# Changing a minibinder against a DUF4440 domain-containing protein

The target was a DUF4440 domain-containing protein from Hyphomicrobiales.

Target sequence: MTSTLLDIARQEIVELHEFFVRWFVDDGSPAPDFSRFEKAMAADMTMIPPEGVILDRAAVVEHVRSARGKVAGDFSITIEDVWSAYEDQNSILACYVEVQWRNGQWSRRRSSVLLSKNSSAPLGIEWRHLHETWLQAPNASQAV

Starting binder sequence: MSLKELFEEKGLYDADDEGMDAMIRFLEDYLESRDLGPEARRAVERVIRAMAESDAAARRAIREAGRFFPRLAGRLYLVFLLQKGDPLSF

The two are predicted to dock like this:
């Protein structure tokens, strides 16, 4: 009956990445509702992608909005190894691995995310801060 | 004018083949319109050169520019990702 905060976090991480696949690739199917992504982002959300720049909510939301259909063809995302590094009554620091197949290349990143309860969010938790590092960057094997 | 407004005015969020040229022109105008210190100027110049070399070089140069221009570098990174069909994922 009652899901743990880790169970809810795992579901949110997986569902958001399912949204990205359906959003970034325009295969002729109806686009998913952008609000599913937008309402999951905390008002003060920030993100540090593997390149180490710092992104705020406005930049991230506008980027994702503009990215509808921008990924050509063969694209998939799998989430692995979700676990809790820290929890309190209202928040979880969840860690996971994102495995991406895009245009014939694998990549893997390890992500840490602070998710907090917010009853207005689609699954009742929102993304507050995300920090990522490469485990296997794309194009790492281009040396010849 | 905010960076968001400037990027919208220059069409930088319209990810297409012209977006890379628009980004380079934006950076060239940025160099001409600002009184930058020598290291900051060099960081912007490296981004411009790296965009002509390779994706890997451009990504490194944008990251390094973040030492001087964290908000500009973040927005350049996101525009670069759109231009390459490699949008941000989480």
């Amino acid at each position: 009956m009652t899901s743990t905060l880790l169970d809810i976090a795992r579901q949110e991480i997986v569902e958001l990445h399912e949204f990205f696949v359906r959003w970034f690739v325009d295969d002729g199917s109806p686009a998913p509702d952008f609000s599913r992504f937008e309402k999951a982002m905390a008002a003060d959300m920030t993100m540090i992608p593997p390149e180490g720049v710092i992104l705020d909510r406005a930049a991230v939301v506008e980027h994702v909005r503009s990215a509808r259909g921008k990924v050509a063809g063969d694209f998939s995302i799998t989430i692995e190894d979700v676990w809790s590094a820290y929890e309190d009554q209202n928040s979880i620091l969840a860690c996971y691995v994102e495995v991406q197949w895009r245009n014939g290349q694998w990549s893997r990143r390890r992500s840490s995310v602070l998710l907090s309860k917010n009853s207005s969010a689609p699954l009742g938790i929102e993304w507050r801060h995300l920090h990522e590092t490469w485990l296997q960057a794309p194009n790492a094997s281009q040396a010849v | 004018m905010s960076l968001k407004e400037l990027f919208e005015e220059k069409g930088l969020y319209d990810a297409d083949d012209e977006g890379m040229d628009a980004m380079i022109r934006f950076l060239e105008d940025y160099l001409e319109s600002r009184d930058l210190g020598p290291e900051a100027r060099r960081a912007v110049e490296r981004v411009i050169r790296a965009m002509a070399e390779s994706d890997a070089a451009a990504r490194r140069a944008i990251r390094e520019a973040g030492r001087f221009f964290p908000r500009l570098a973040g927005r350049l990174y996101l525009v670069f990702l759109l231009q390459k069909g490699d949008p941000l994922s989480f």

All structures and binding effects described here were computed, and only experiments could confirm them.

## Design 1: L88M

The binder's Leu88, in its C-terminal loop, lay against the target's Met47, Leu55, Val60 and His63. With L88M, the binder ended up with about the same predicted affinity. Methionine kept those contacts and the backbone hydrogen bond with His63, probably because it is similarly sized and also hydrophobic. The change was not retained.

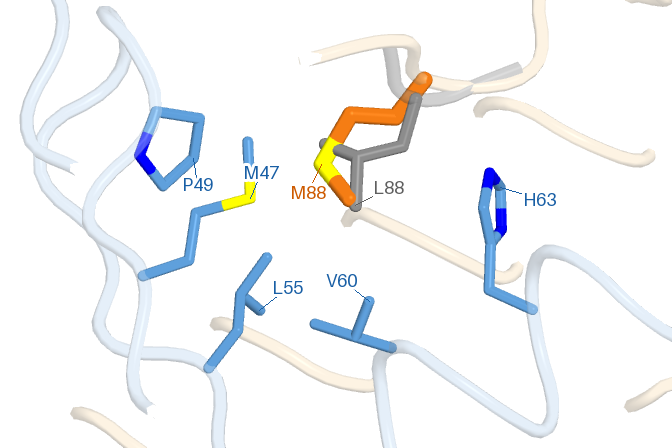
L88M beside target Met47, Leu55, Val60 and His63, with the old side chain gray, the new one orange and target residues blue. Each close-up shows one of several predicted models, with close polar atoms joined by dashes; the discussion ignores those that don't recur across predictions.

## Design 2: P87L

The neighboring binder residue, Pro87, touched the target's Phe24, Ala67 and Val71. Once P87L was in the sequence, predicted affinity was lower, and proline stayed. Leucine left Ala67 and reached the target's Arg102, against which the binder's Asp86 no longer packed. The longer side chain may have crowded this part of the loop.

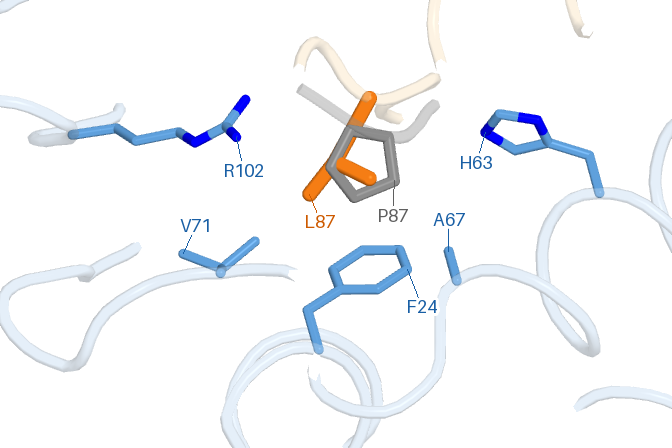
P87L with target Phe24, Ala67, Val71 and Arg102.

## Design 3: R59N

Arg59, in the binder's fourth helix, formed a salt bridge with the target's Glu51. Versus the best design so far, R59N was predicted to bind about equally well, and it was not kept. The shorter, neutral asparagine made no lasting target contact, suggesting that the salt bridge contributed little.

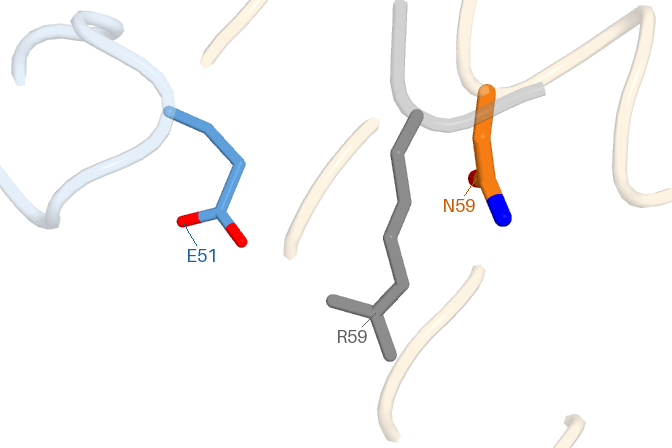
R59N with target Glu51.

## Design 4: Y13L, R63K and Y77I

The binder's loop residue Tyr13 touched the target's Glu62, and its Arg63, in the fourth helix, touched Glu51. Its Tyr77, in the fifth helix, lay against the target's Pro49, Glu51 and Val53 and hydrogen-bonded to Glu51.

Introducing Y13L, R63K and Y77I left computed affinity essentially unchanged, and none was retained. Leu13 met the target's Ser66 instead, Lys63 only grazed Glu51, and Ile77 touched Glu51 without a hydrogen bond. The original contacts appeared dispensable, although opposing effects could have cancelled.

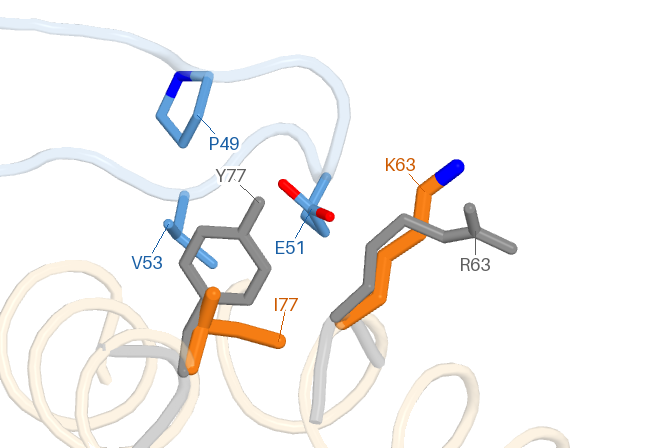
Y77I and R63K with target Pro49, Glu51 and Val53.

## Design 5: P87V

P87V replaced the binder proline that rested on the target's Phe24, Ala67 and Val71. It seemed to leave predicted affinity intact, and proline was again kept. Like leucine, valine held Phe24 and Val71 but lost Ala67, so that loss alone could not explain leucine's result. Valine, being closer to proline in size, perhaps fitted the space more easily.

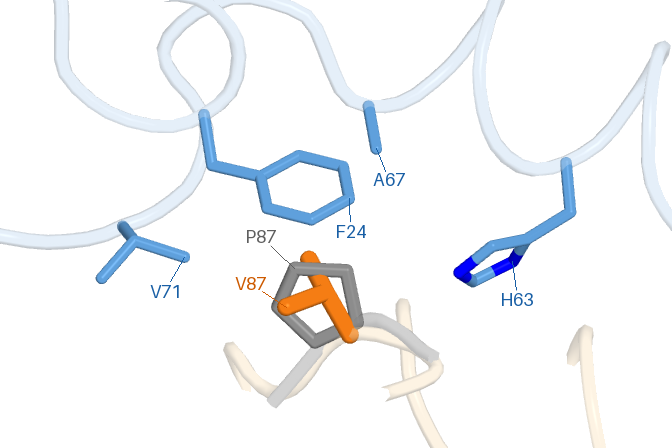
P87V with target Phe24, His63, Ala67 and Val71.

## Design 6: F90Y

The binder's C-terminal Phe90 occupied a pocket lined by the target's Leu16, Phe20, Phe37, Met41, Met45, Met47, Val60, Trp127 and Leu130. It also made backbone hydrogen bonds with the target's Tyr96 and Ser111.

As for F90Y, the binder ended up with far weaker predicted binding, and the change was dropped. No reliable bound arrangement emerged, so new contacts could not be assigned. Tyrosine adds only a hydroxyl, but a snug hydrophobic pocket may offer it neither room nor a hydrogen-bonding partner.

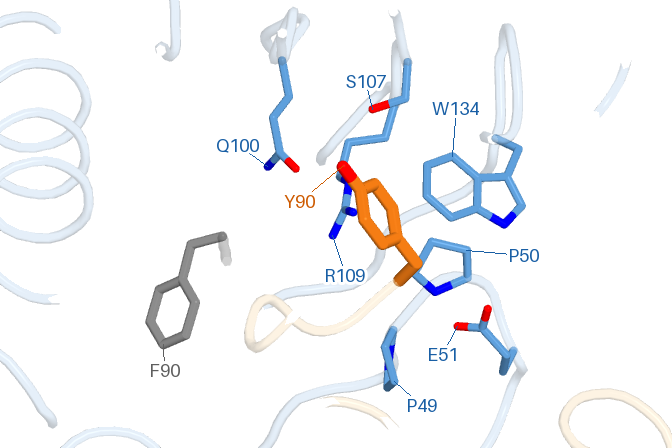
F90Y laid onto the earlier design's pose, with target Pro49, Glu51, Gln100, Arg109 and Trp134.

## Design 7: R75L, Y77S and F90V

In the binder's fifth helix, Arg75 touched the target's Ala59, and Tyr77 covered Pro49, Glu51 and Val53. The binder's Phe90 filled the hydrophobic pocket. Once R75L, Y77S and F90V were in the sequence, predicted affinity was much lower, and all were discarded. The model could not place this binder with confidence. Valine would probably underfill the pocket, but the effect could not be separated from those of the other changes.

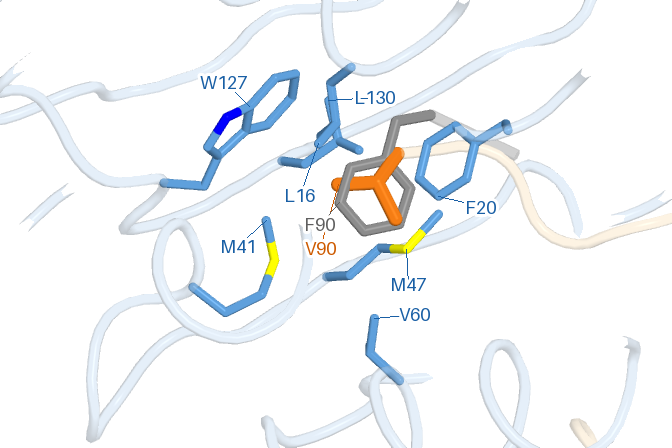
F90V with target Leu16, Phe20, Met47, Val60, Trp127 and Leu130.

## Design 8: R75Y

Here the binder's Arg75, which rested on the target's Ala59, was changed alone. Versus the best design so far, R75Y was predicted to bind better, and it was carried forward. Tyrosine kept the Ala59 contact and added a hydrogen bond to the target's Asp56. A side chain combining a nonpolar surface with a hydrogen-bond donor at its tip appeared to suit this pair.

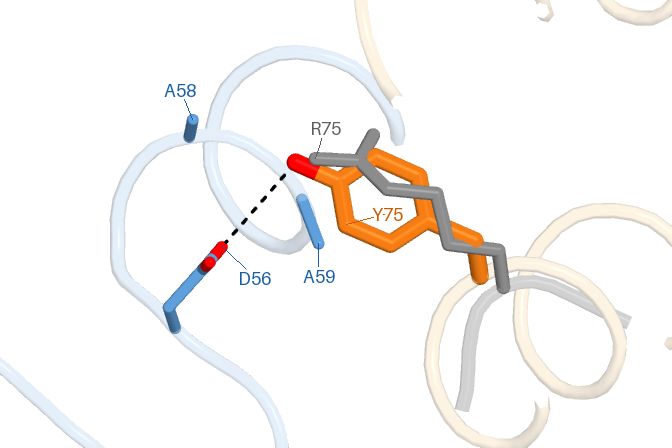
R75Y with target Asp56, Ala58 and Ala59.

## Design 9: R59E, R60K and P87L

The binder's Arg59 paired with the target's Glu51, while the adjacent Arg60 had no persistent target contact. The binder's Pro87 touched the target's Phe24, Ala67 and Val71.

Introducing R59E, R60K and P87L decreased predicted affinity, and the set was dropped. Glu59 put a negative charge near Glu51, Lys60 stayed clear of the target, and Leu87 traded Ala67 for the target's Phe75 and Arg102. Repulsion may have contributed, but P87L had already been unfavorable alone and might have accounted for the decline.

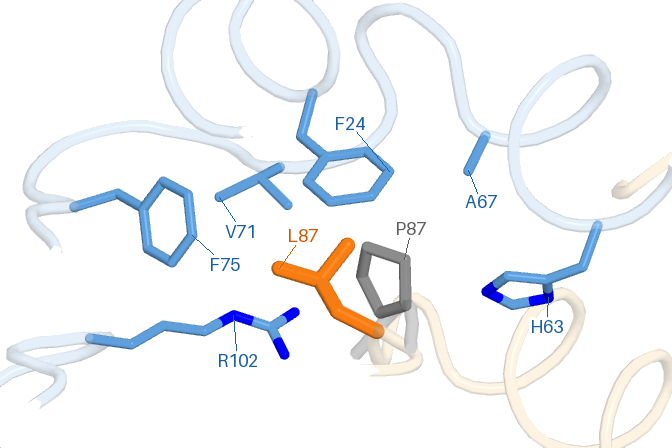
P87L with target Phe24, Ala67, Val71, Phe75 and Arg102.

## Design 10: Y75I

The binder's Tyr75 hydrogen-bonded to the target's Asp56 and lay against Ala59. Y75I seemed to diminish predicted affinity, so tyrosine remained. Isoleucine scarcely reached Ala59, and its side chain cannot form hydrogen bonds. This suggested that the position needed length and a polar tip more than hydrophobicity alone.

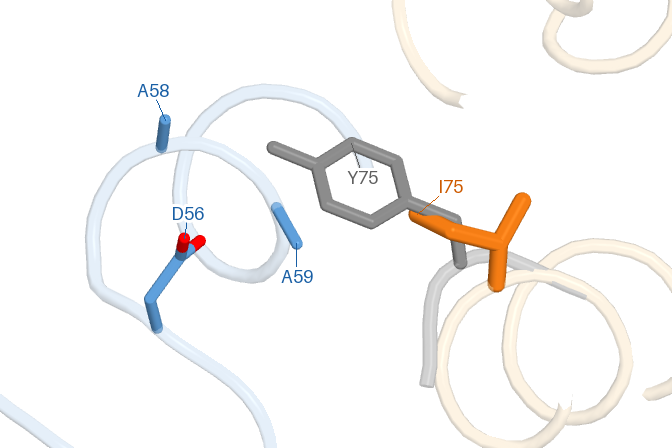
Y75I with target Asp56, Ala58 and Ala59.

## Design 11: R63I

In the best design so far, the binder's Arg63 only brushed the target's Glu51 and Val53. With R63I, the binder ended up binding better in the prediction, and the change joined R75Y. Isoleucine settled against Glu51, perhaps more steadily than the flexible arginine. Elsewhere the binder's Lys4 and Tyr75 gained packing while its Leu88 lost some, so the contacts gave no single explanation.

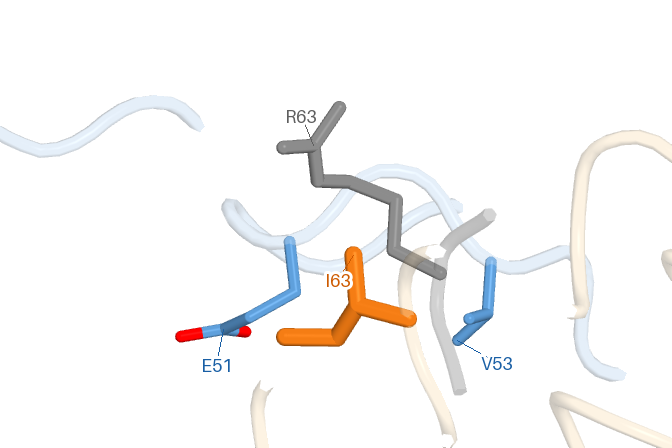
R63I with target Glu51 and Val53.

## Design 12: F90N

The binder's Phe90 still sat among the target's Phe20, Met47, Trp127 and the other pocket residues. Once F90N was in the sequence, computed affinity was far lower, and phenylalanine was kept. Asparagine lost the pocket contacts and instead hydrogen-bonded to the target's Arg109 and Glu132. Those polar bonds apparently could not replace the burial of an aromatic ring.

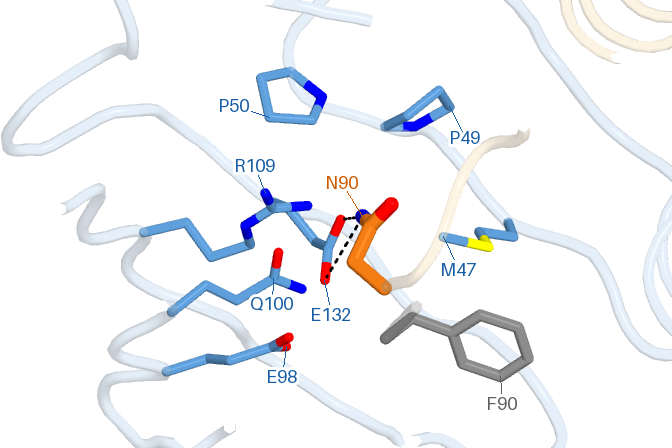
F90N with target Met47, Arg109 and Glu132.

## Design 13: L82S

Leu82, in the binder's fifth helix, lay across the target's Ser66, Ala67 and Lys70. Versus the best design so far, L82S was predicted to bind much more weakly, and it was not kept. Serine gave up that packing and formed a hydrogen bond with the target's His63. Covering this patch with a nonpolar side chain was probably worth more than the new bond.

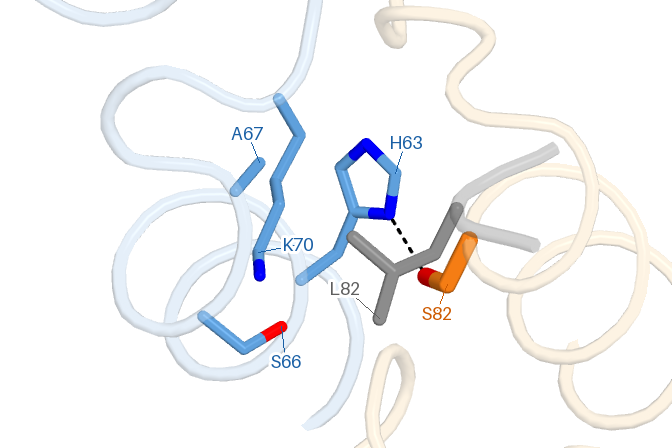
L82S with target His63, Ser66, Ala67 and Lys70.

## Design 14: L31I, I63R and Y75R

Leu31, in the binder's second helix, had no stable contact with the target. The binder's Ile63 touched the target's Glu51, and its Tyr75 engaged Asp56 and Ala59. Introducing L31I, I63R and Y75R greatly increased predicted affinity, and this became the best design so far.

Neither Ile31 nor Arg63 held a target contact, but Arg75 now formed a salt bridge with Asp56 while touching Ala59. The binder's Asp17 also paired with the target's Lys70, and its Met23 packed against Glu62 and His63.

Both arginines were reversions, leaving L31I as the only difference from the starting sequence. Its own contacts did not explain the gain. The branched isoleucine may have shifted the binder's internal packing and thereby the way its helices met the target.

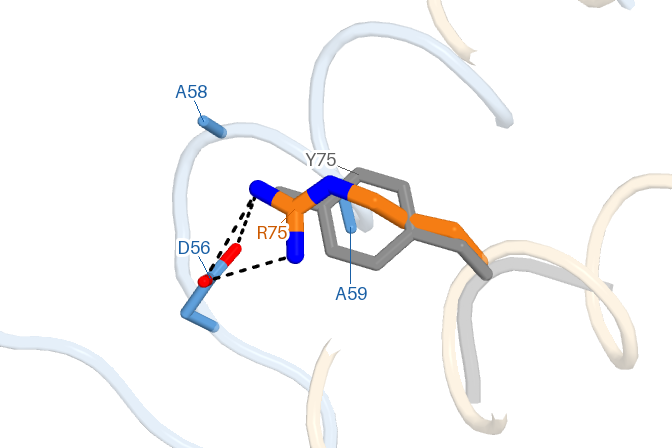
Y75R with target Asp56, Ala58 and Ala59.

## Design 15: M23L, F26W and R75W

In the binder's second helix, Met23 touched the target's Glu62, His63 and Ser66, while Phe26 touched Ala58, Ala59 and Glu62. The binder's Arg75 paired with the target's Asp56.

Together, M23L, F26W and R75W seemed to diminish predicted affinity sharply, and none was kept. No new side chain stayed in contact with the target, and the salt bridge from binder Asp17 to target Lys70 disappeared. Bulky tryptophans may have disrupted the fit, although this design could not single out one change.

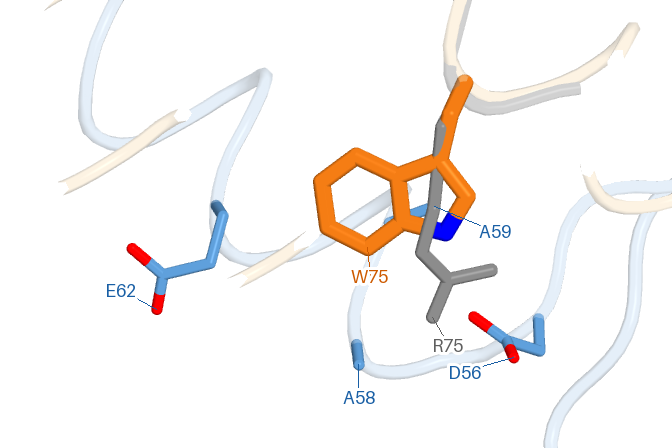
R75W with target Asp56, Ala58, Ala59 and Glu62.

## Design 16: L82K

The binder's Leu82 still covered the target's Ser66, Ala67 and Lys70. As for L82K, the binder ended up with far lower predicted affinity, and leucine stayed. Lysine hydrogen-bonded to the backbone of Ser66 but brought a positive charge close to Lys70, and the binder's Met23 lost its contacts. As with serine, losing nonpolar packing was the likely cost, perhaps compounded here by repulsion.

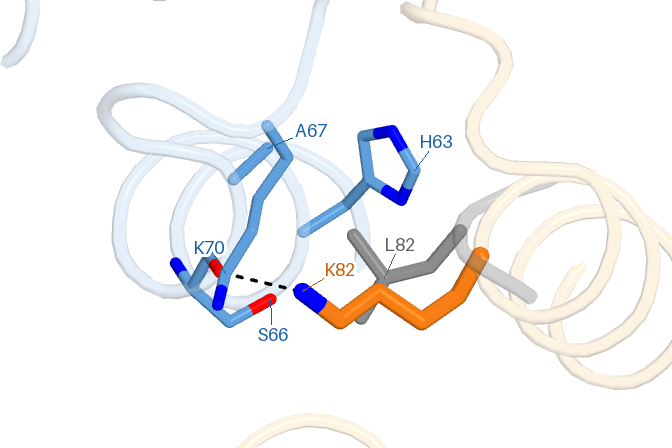
L82K with target His63, Ser66, Ala67 and Lys70.

## Design 17: R75W

The binder's Arg75, paired with the target's Asp56 and touching Ala59, was now replaced on its own. Once R75W was in the sequence, predicted affinity was much lower, and arginine was retained. Tryptophan lay against the target's Ala58, Ala59 and Glu62 but did not engage Asp56. The binder's Asp17 and Met23 lost contacts too, suggesting that the large ring disturbed the surrounding fit. This change alone could have accounted for the decline in design 15.

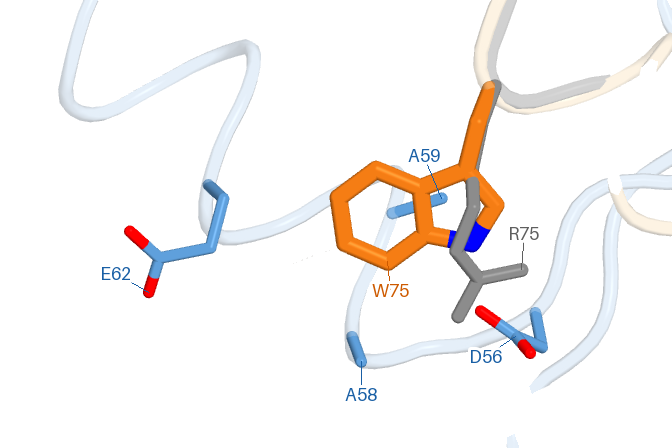
R75W with target Asp56, Ala58, Ala59 and Glu62.

## The resulting binder

Design 14 was the best overall. It differed from the start only by L31I, yet it was predicted to bind far better, with a confidently modelled interface.

Final binder sequence: MSLKELFEEKGLYDADDEGMDAMIRFLEDYIESRDLGPEARRAVERVIRAMAESDAAARRAIREAGRFFPRLAGRLYLVFLLQKGDPLSF

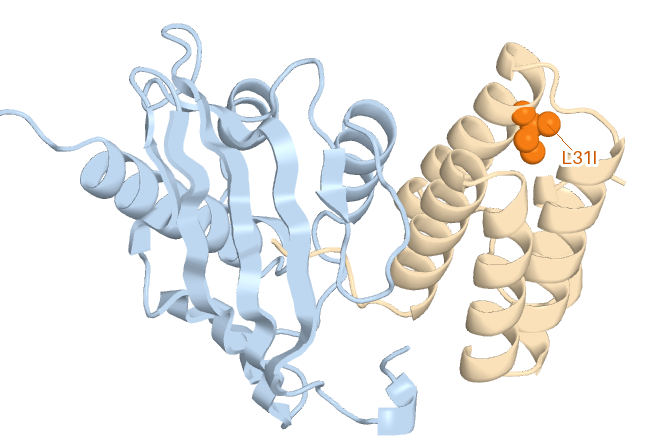
The final complex, with the target pale blue, the binder pale orange and the side chain that differs from the start shown as orange spheres.

## What the target wants from a binder

The predictions favored phenylalanine at binder position 90, filling the target's hydrophobic pocket, and leucine at 82, covering the target's Ser66, Ala67 and Lys70. Polar replacements at either position were strongly disfavored, even when they made new hydrogen bonds.

At binder position 75, the predictions favored a long side chain able to touch the target's Ala59 and bond with Asp56, as tyrosine did and as arginine did alongside Ile31. Isoleucine and tryptophan, which missed Asp56, were disfavored. Binder position 87 suited compact proline or valine better than leucine, and position 88 accepted leucine or methionine. Contacts with the target's Glu51 appeared more negotiable, although acidic residues beside it remained suspect.

Finally, the predictions favored isoleucine at binder position 31, away from the interface. It came with packing by the binder's Met23 and Phe26 on the target helix around Glu62, and with a salt bridge from binder Asp17 to target Lys70. Changes that disturb this wider fit are probably best avoided.